Client: The target is photosystem II extrinsic protein V from Cyanidium caldarium.

Target sequence: IEVAKDTNGGILNIAPEQLKRGKRLFNSHCSSCHVGGITKTNPNIGLDLESLSLATPPRNNLDALVDYMKNPTTYDGSESIAQIHPSIASSDIFPKMRDLSEDDLYAIAAHILTQPQIQAEKWGGGKIYYTKRSM

Starting minibinder: MSEEAKKLLELFEKFAAATRKRKRETGSWKGMREIMEKAKNAPPEDKEAYFDLVGVLWSLVDGAPFSKEIEKILERLAKKPPKELLELVKKYAQ

A model of the two together, with the target as the first chain:
Amino acid sequence: IEVAKDTNGGILNIAPEQLKRGKRLFNSHCSSCHVGGITKTNPNIGLDLESLSLATPPRNNLDALVDYMKNPTTYDGSESIAQIHPSIASSDIFPKMRDLSEDDLYAIAAHILTQPQIQAEKWGGGKIYYTKRSM
Amino acid sequence: MSEEAKKLLELFEKFAAATRKRKRETGSWKGMREIMEKAKNAPPEDKEAYFDLVGVLWSLVDGAPFSKEIEKILERLAKKPPKELLELVKKYAQ
Repeated sequence: IEVAKDTNGGILNIAPEQLKRGKRLFNSHCSSCHVGGITKTNPNIGLDLESLSLATPPRNNLDALVDYMKNPTTYDGSESIAQIHPSIASSDIFPKMRDLSEDDLYAIAAHILTQPQIQAEKWGGGKIYYTKRSM
Repeated sequence: MSEEAKKLLELFEKFAAATRKRKRETGSWKGMREIMEKAKNAPPEDKEAYFDLVGVLWSLVDGAPFSKEIEKILERLAKKPPKELLELVKKYAQ
């Protein structure tokens, strides 16, 4: 299965062993909030490709997802949320993150990016179309 | 949206603005963190409403697009508001 490595057209083939490793690590480190690609604490932003692509910076590639797990930000990219989201930068608060190597982070990212191809709309629960808020 | 849901949204927008300002000025997510801790520790019967409220707050704080799902959540919250969490939201909306 192929996934985007970066925003410059880079593509990587994900080996079956890496997918298996990524699934296990996702379930043990992420699924409490992200099972099925949703985000329980922010239902407007799932792990579907559309949600990831509209983030700032876009997070629909391996490098960007790994960067997020090292240093997570708000969706608009303006503020660190490491104090409240598990990450390498906040592993003193979230000690499970201490056990994850860079290769582990890439495996998790590969799991996330391959699920739209495997589960289609079931991954992320299907995003309702964006509309500007009207008062 | 109902008038009650619109009033909740106005309060939540004030909270989001105050929270982003506090983060810029002090580096802290204090109000948001306190609300999230209350939701994590909520009795089972309250968890759905508490997490509904947390989700709307994060959508606004995060700068994410507004969605029909958020509208539905606001209407549910308006019908059965989680009073303890709403008092924390009001506290930190200042």

Consultant: Every structure and binding effect discussed here is computed, not measured.

Client: What do K23F, in the binder's first helix, and F66P, in a loop, do?

Consultant: The predicted effect is about neutral, so the starting design remains our reference, the best design so far. Neither it nor the mutant has a reliable placement on the target, so there are no contacts to compare.

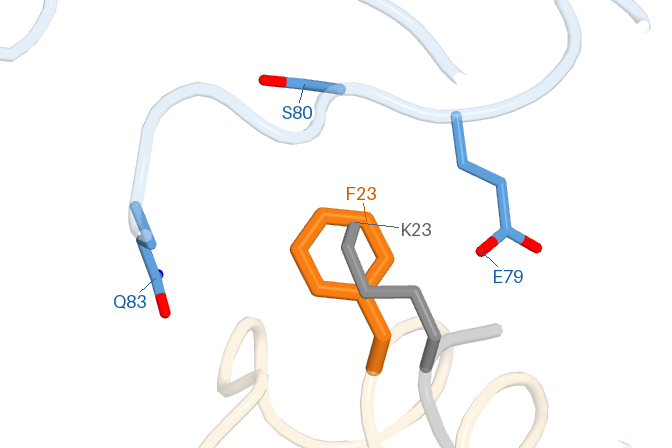
K23F near target Glu79, Ser80 and Gln83, with the old side chain gray, the new one orange and target residues blue. Only one of the repeated predictions is pictured each time, with dashes for its possible hydrogen bonds; a bond that most other predictions lack is treated as absent in the text.

Client: And K23L with the loop mutation A64Q?

Consultant: Predicted affinity falls slightly. The binder loses a charge and gains a larger polar loop residue, but its position is too uncertain to show which matters.

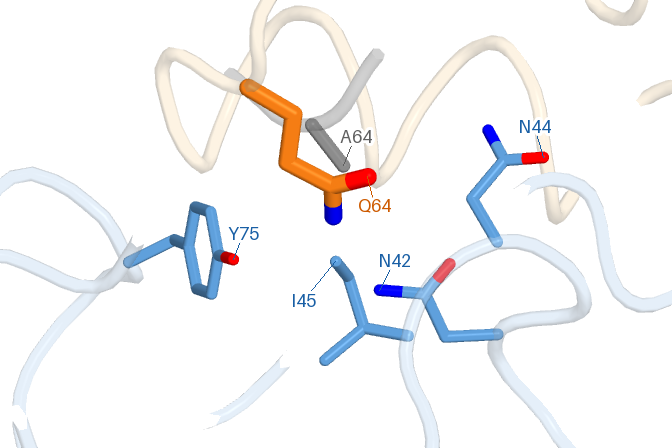
A64Q near target Asn42, Asn44, Ile45 and Tyr75.

Client: What about the loop mutations W29D and F66P, plus D62F in helix 3?

Consultant: The predicted effect is negative. An aromatic becomes an acid, an acid becomes an aromatic, and proline restricts the backbone. Without a dependable pose, the cause stays open.

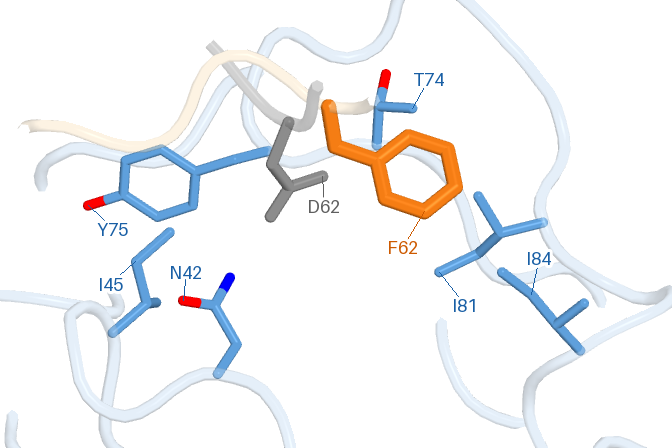
D62F near target Asn42, Thr74 and Tyr75.

Client: How does K23R fare with F51Q and W58V in helix 3?

Consultant: This mutant is expected to reduce affinity. Arginine preserves the charge, while removing the aromatic rings could cost packing, though there are no trustworthy contacts to confirm that.

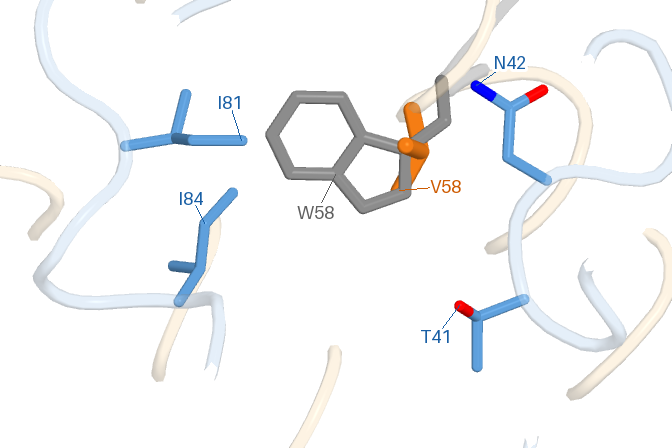
W58V near target Thr41, Asn42, Ile81 and Ile84.

Client: Take E13D in helix 1, A64T in the loop and I70Q in helix 4.

Consultant: Predicted affinity falls. The mutations shorten an acid, add a branched side chain and make a hydrophobic position polar. Again, no settled binding mode explains the result.

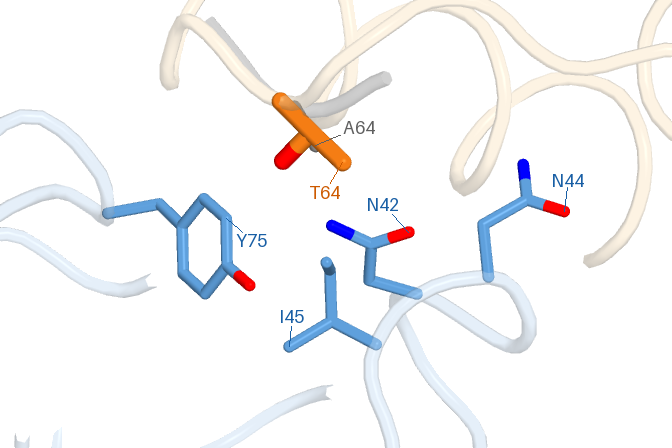
A64T near target Asn42, Asn44, Ile45 and Tyr75.

Client: What happens with G55M and D62R, both in helix 3?

Consultant: Their predicted effect is negative, and the starting design is still the reference. Added bulk or the reversed charge might be responsible, but the docking remains uncertain.

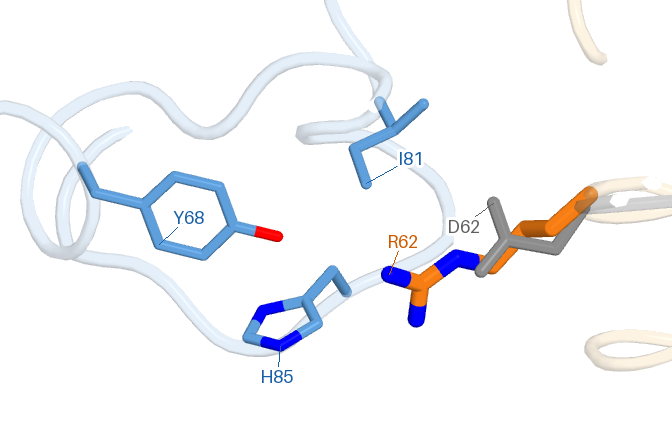
D62R near target Tyr68, Ile81 and His85, with the old binder overlaid on the new pose.

Client: And E69Y alone, in helix 4?

Consultant: The modelled interface improves, making this mutant the reference. The binder now takes a credible pose, with its Tyr69 just grazing target Asn44, Gly125 and Lys127. Such light contact hardly explains the gain; removing the glutamate may matter as much as adding the ring.

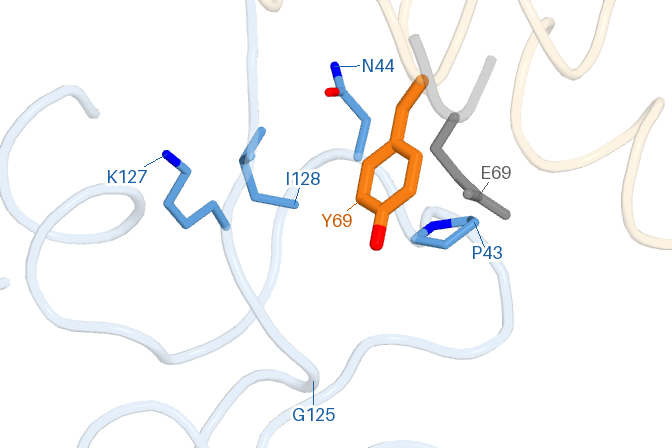
E69Y near target Asn44, Gly125 and Lys127.

Client: What does I70G do next door?

Consultant: It is expected to reduce affinity, so it is not kept. Binder Ile70 rests against target Asn44, whereas the glycine mutant has no clear placement. Lost packing or a more flexible helix could be the cost in this sequence.

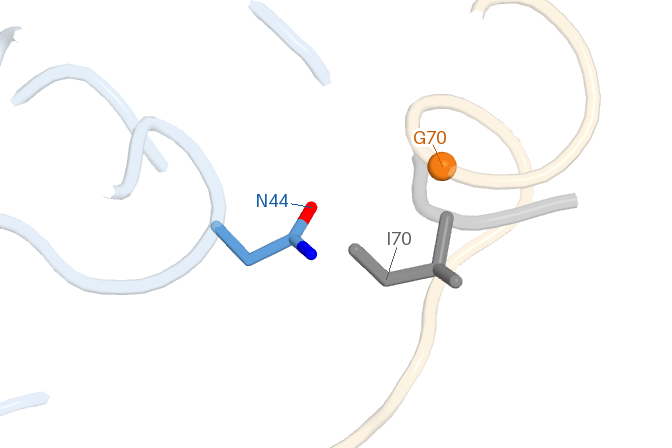
I70G near target Asn44.

Client: How about K23F with W58F?

Consultant: Predicted affinity is essentially unchanged, and the reference stays. Binder Phe23 gives up lysine's salt bridge to target Glu79 but lies against Glu79 and Ser80. Binder Phe58, like the tryptophan, touches target Asn42, Ile81 and Ile84. The pose shifts: among other exchanges, binder Arg20 gains a salt bridge to target Glu79, while binder Ser59 loses its hydrogen bond to target Asn44. Gains and losses may cancel.

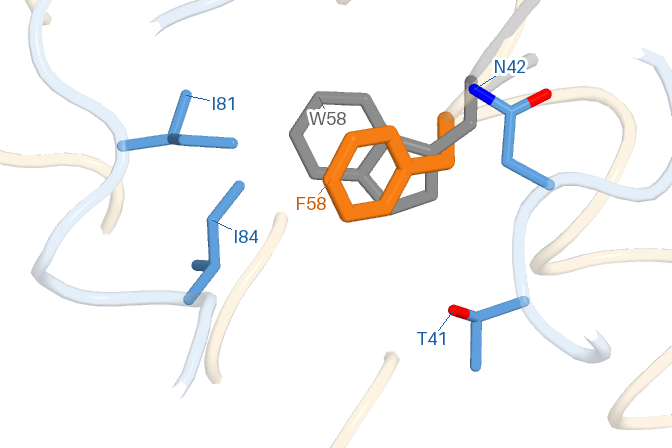
W58F near target Thr41, Asn42, Ile81 and Ile84.

Client: And K23F with Y69R?

Consultant: Predicted affinity rises, and both mutations enter the reference. Where tyrosine only brushed the surface, binder Arg69 hydrogen-bonds to the backbone of target Pro43, Gly125 and Gly126 and leans on Ile128. Its long side chain ends in hydrogen-bond donors, well suited to exposed loop carbonyls. Binder Phe23 still touches target Glu79, without the salt bridge, and binder Glu13 gains one to target Arg133. Arg69 offers a plausible explanation, but no mutant tests it alone.

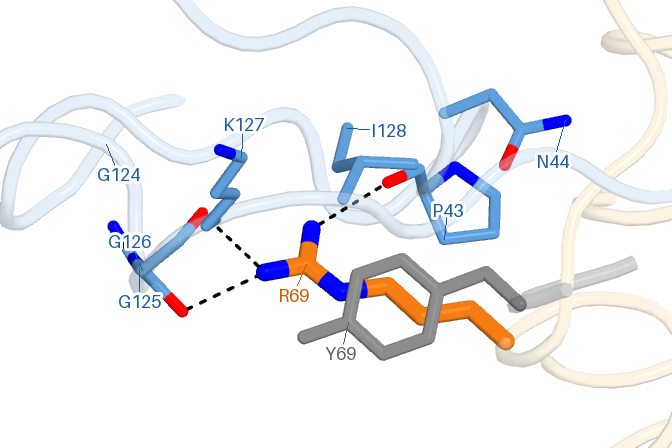
Y69R near target Pro43, Gly125, Gly126 and Ile128.

Client: What about L57A in helix 3, G63S in the following loop, and I70G?

Consultant: The modelled interface improves greatly, and all three are carried forward. Binder Gly63 only skims target Tyr75 and Asp76, whereas Ser63 sits against Asp76 and hydrogen-bonds to it, as suits a hydroxyl beside a carboxylate. Binder Gly70 trades isoleucine's packing for a backbone hydrogen bond to target Asn44. Binder position 57 has no persistent target contact either way.

Elsewhere, binder Trp58 leaves target Asn42 and Ile81 and gains His85, while binder Pro65 and Phe66 meet target Ile45 and Asn44, respectively. The credit cannot be divided. Since I70G alone is unfavorable in the earlier reference, its effect may depend on its surroundings, or the other mutations may outweigh it.

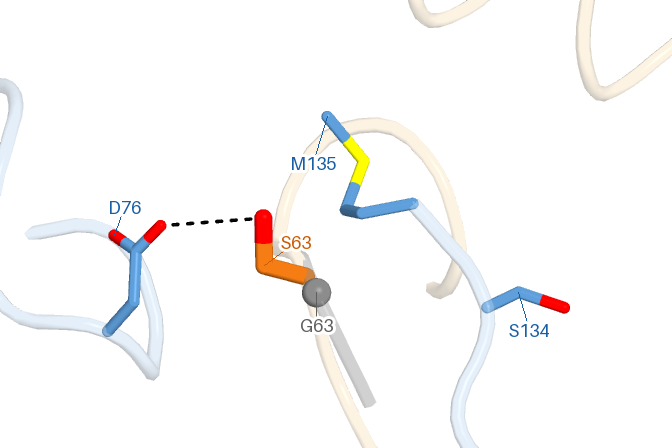
G63S near target Asp76, Ser134 and Met135.

Client: What does S59H do in helix 3?

Consultant: Predicted affinity falls sharply, so the serine stays. Binder Ser59 hydrogen-bonds to target Asn44, and with histidine the binder no longer has a reliable pose. The ring probably cannot fit where the small hydroxyl does.

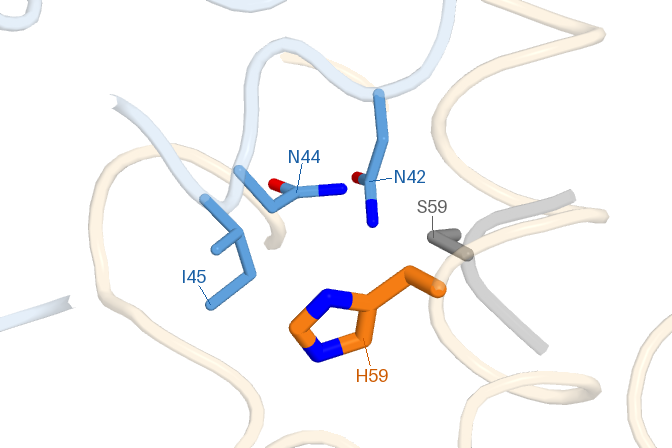
S59H near target Asn42, Asn44 and Ile45.

Client: And W58F, D62Q and F66L together?

Consultant: The modelled interface deteriorates, and the reference holds. Binder Phe58 keeps target Ile84 but loses tryptophan's reach to Thr41 and His85. Binder Gln62 retains contact with target Thr74 and Tyr75 and adds a backbone bond to Asp76, but lacks aspartate's hydrogen bond to Asn42. Binder Leu66 makes only glancing contacts, where phenylalanine presses on target Asn44 and bonds through its backbone to Thr131. Any of these losses could contribute.

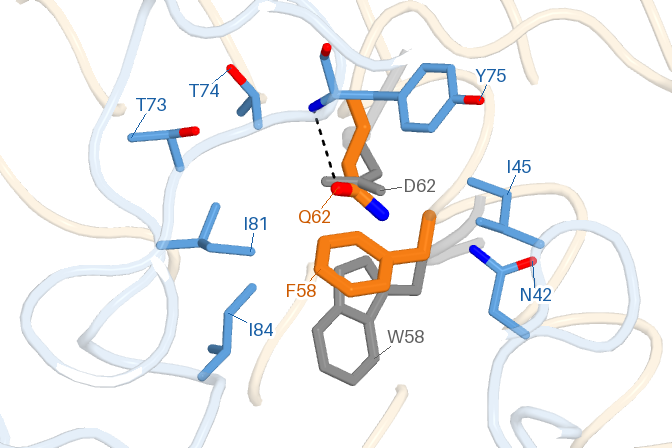
D62Q and W58F near target Asn42, Thr74, Tyr75 and Ile84.

Client: What about W29L with S59L?

Consultant: The predicted effect is strongly negative, and neither is kept. Binder Trp29 nestles against target Thr74, Glu79, Ile81, Gln83 and Ile84 and hydrogen-bonds to the backbone of Ser80. Leucine has neither that broad ring nor the hydroxyl that binder Ser59 offers target Asn44. The mutant has no convincing pose, and either mutation could be responsible.

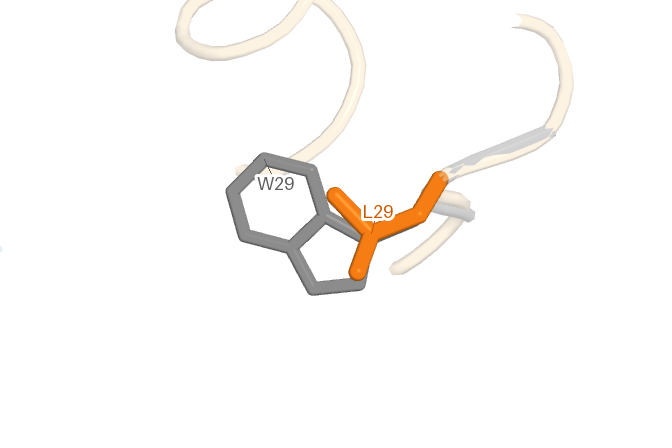
W29L with the old binder overlaid on the new pose and no target residue near enough to draw.

Client: Which design is best overall?

Consultant: The current reference, which carries K23F, L57A, G63S, E69R and I70G relative to the start. Its predicted affinity is far higher, with moderate confidence in the modelled interface.

Final sequence: MSEEAKKLLELFEKFAAATRKRFRETGSWKGMREIMEKAKNAPPEDKEAYFDLVGVAWSLVDSAPFSKRGEKILERLAKKPPKELLELVKKYAQ

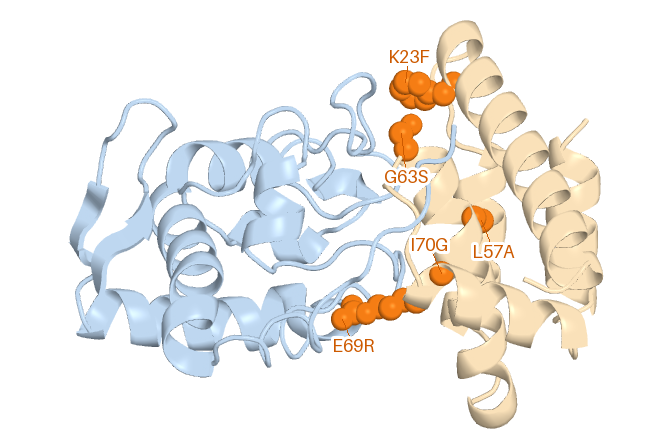
The final complex, with the target pale blue, the binder pale orange and side chains that differ from the start as orange spheres.

Client: So what does this target want from a binder?

Consultant: The site is mostly loops, and the predictions favor broad aromatic packing combined with hydrogen bonds to exposed backbone. Binder Trp29 covers the target around Glu79 to Ile84, and binder Trp58 meets target Thr41, Ile84 and His85. Binder Phe66 and Lys68 pair their backbones with target Thr131 and Tyr129, respectively.

Among polar binder residues, the predictions favor a small hydroxyl at 59 for target Asn44, aspartate at 62 for target Asn42 and Tyr75, serine at 63 for target Asp76, and arginine at 69 for the target backbone from Gly124 to Gly126. Phenylalanine at binder position 23 appears tolerated, while alanine at 57 and glycine at 70 have support only in combination with Ser63.

On the binder, the predictions argue against bulk at 59 and glutamate at 69. Less directly, since those mutations come in groups, they also discourage replacing Trp29 or Asp62.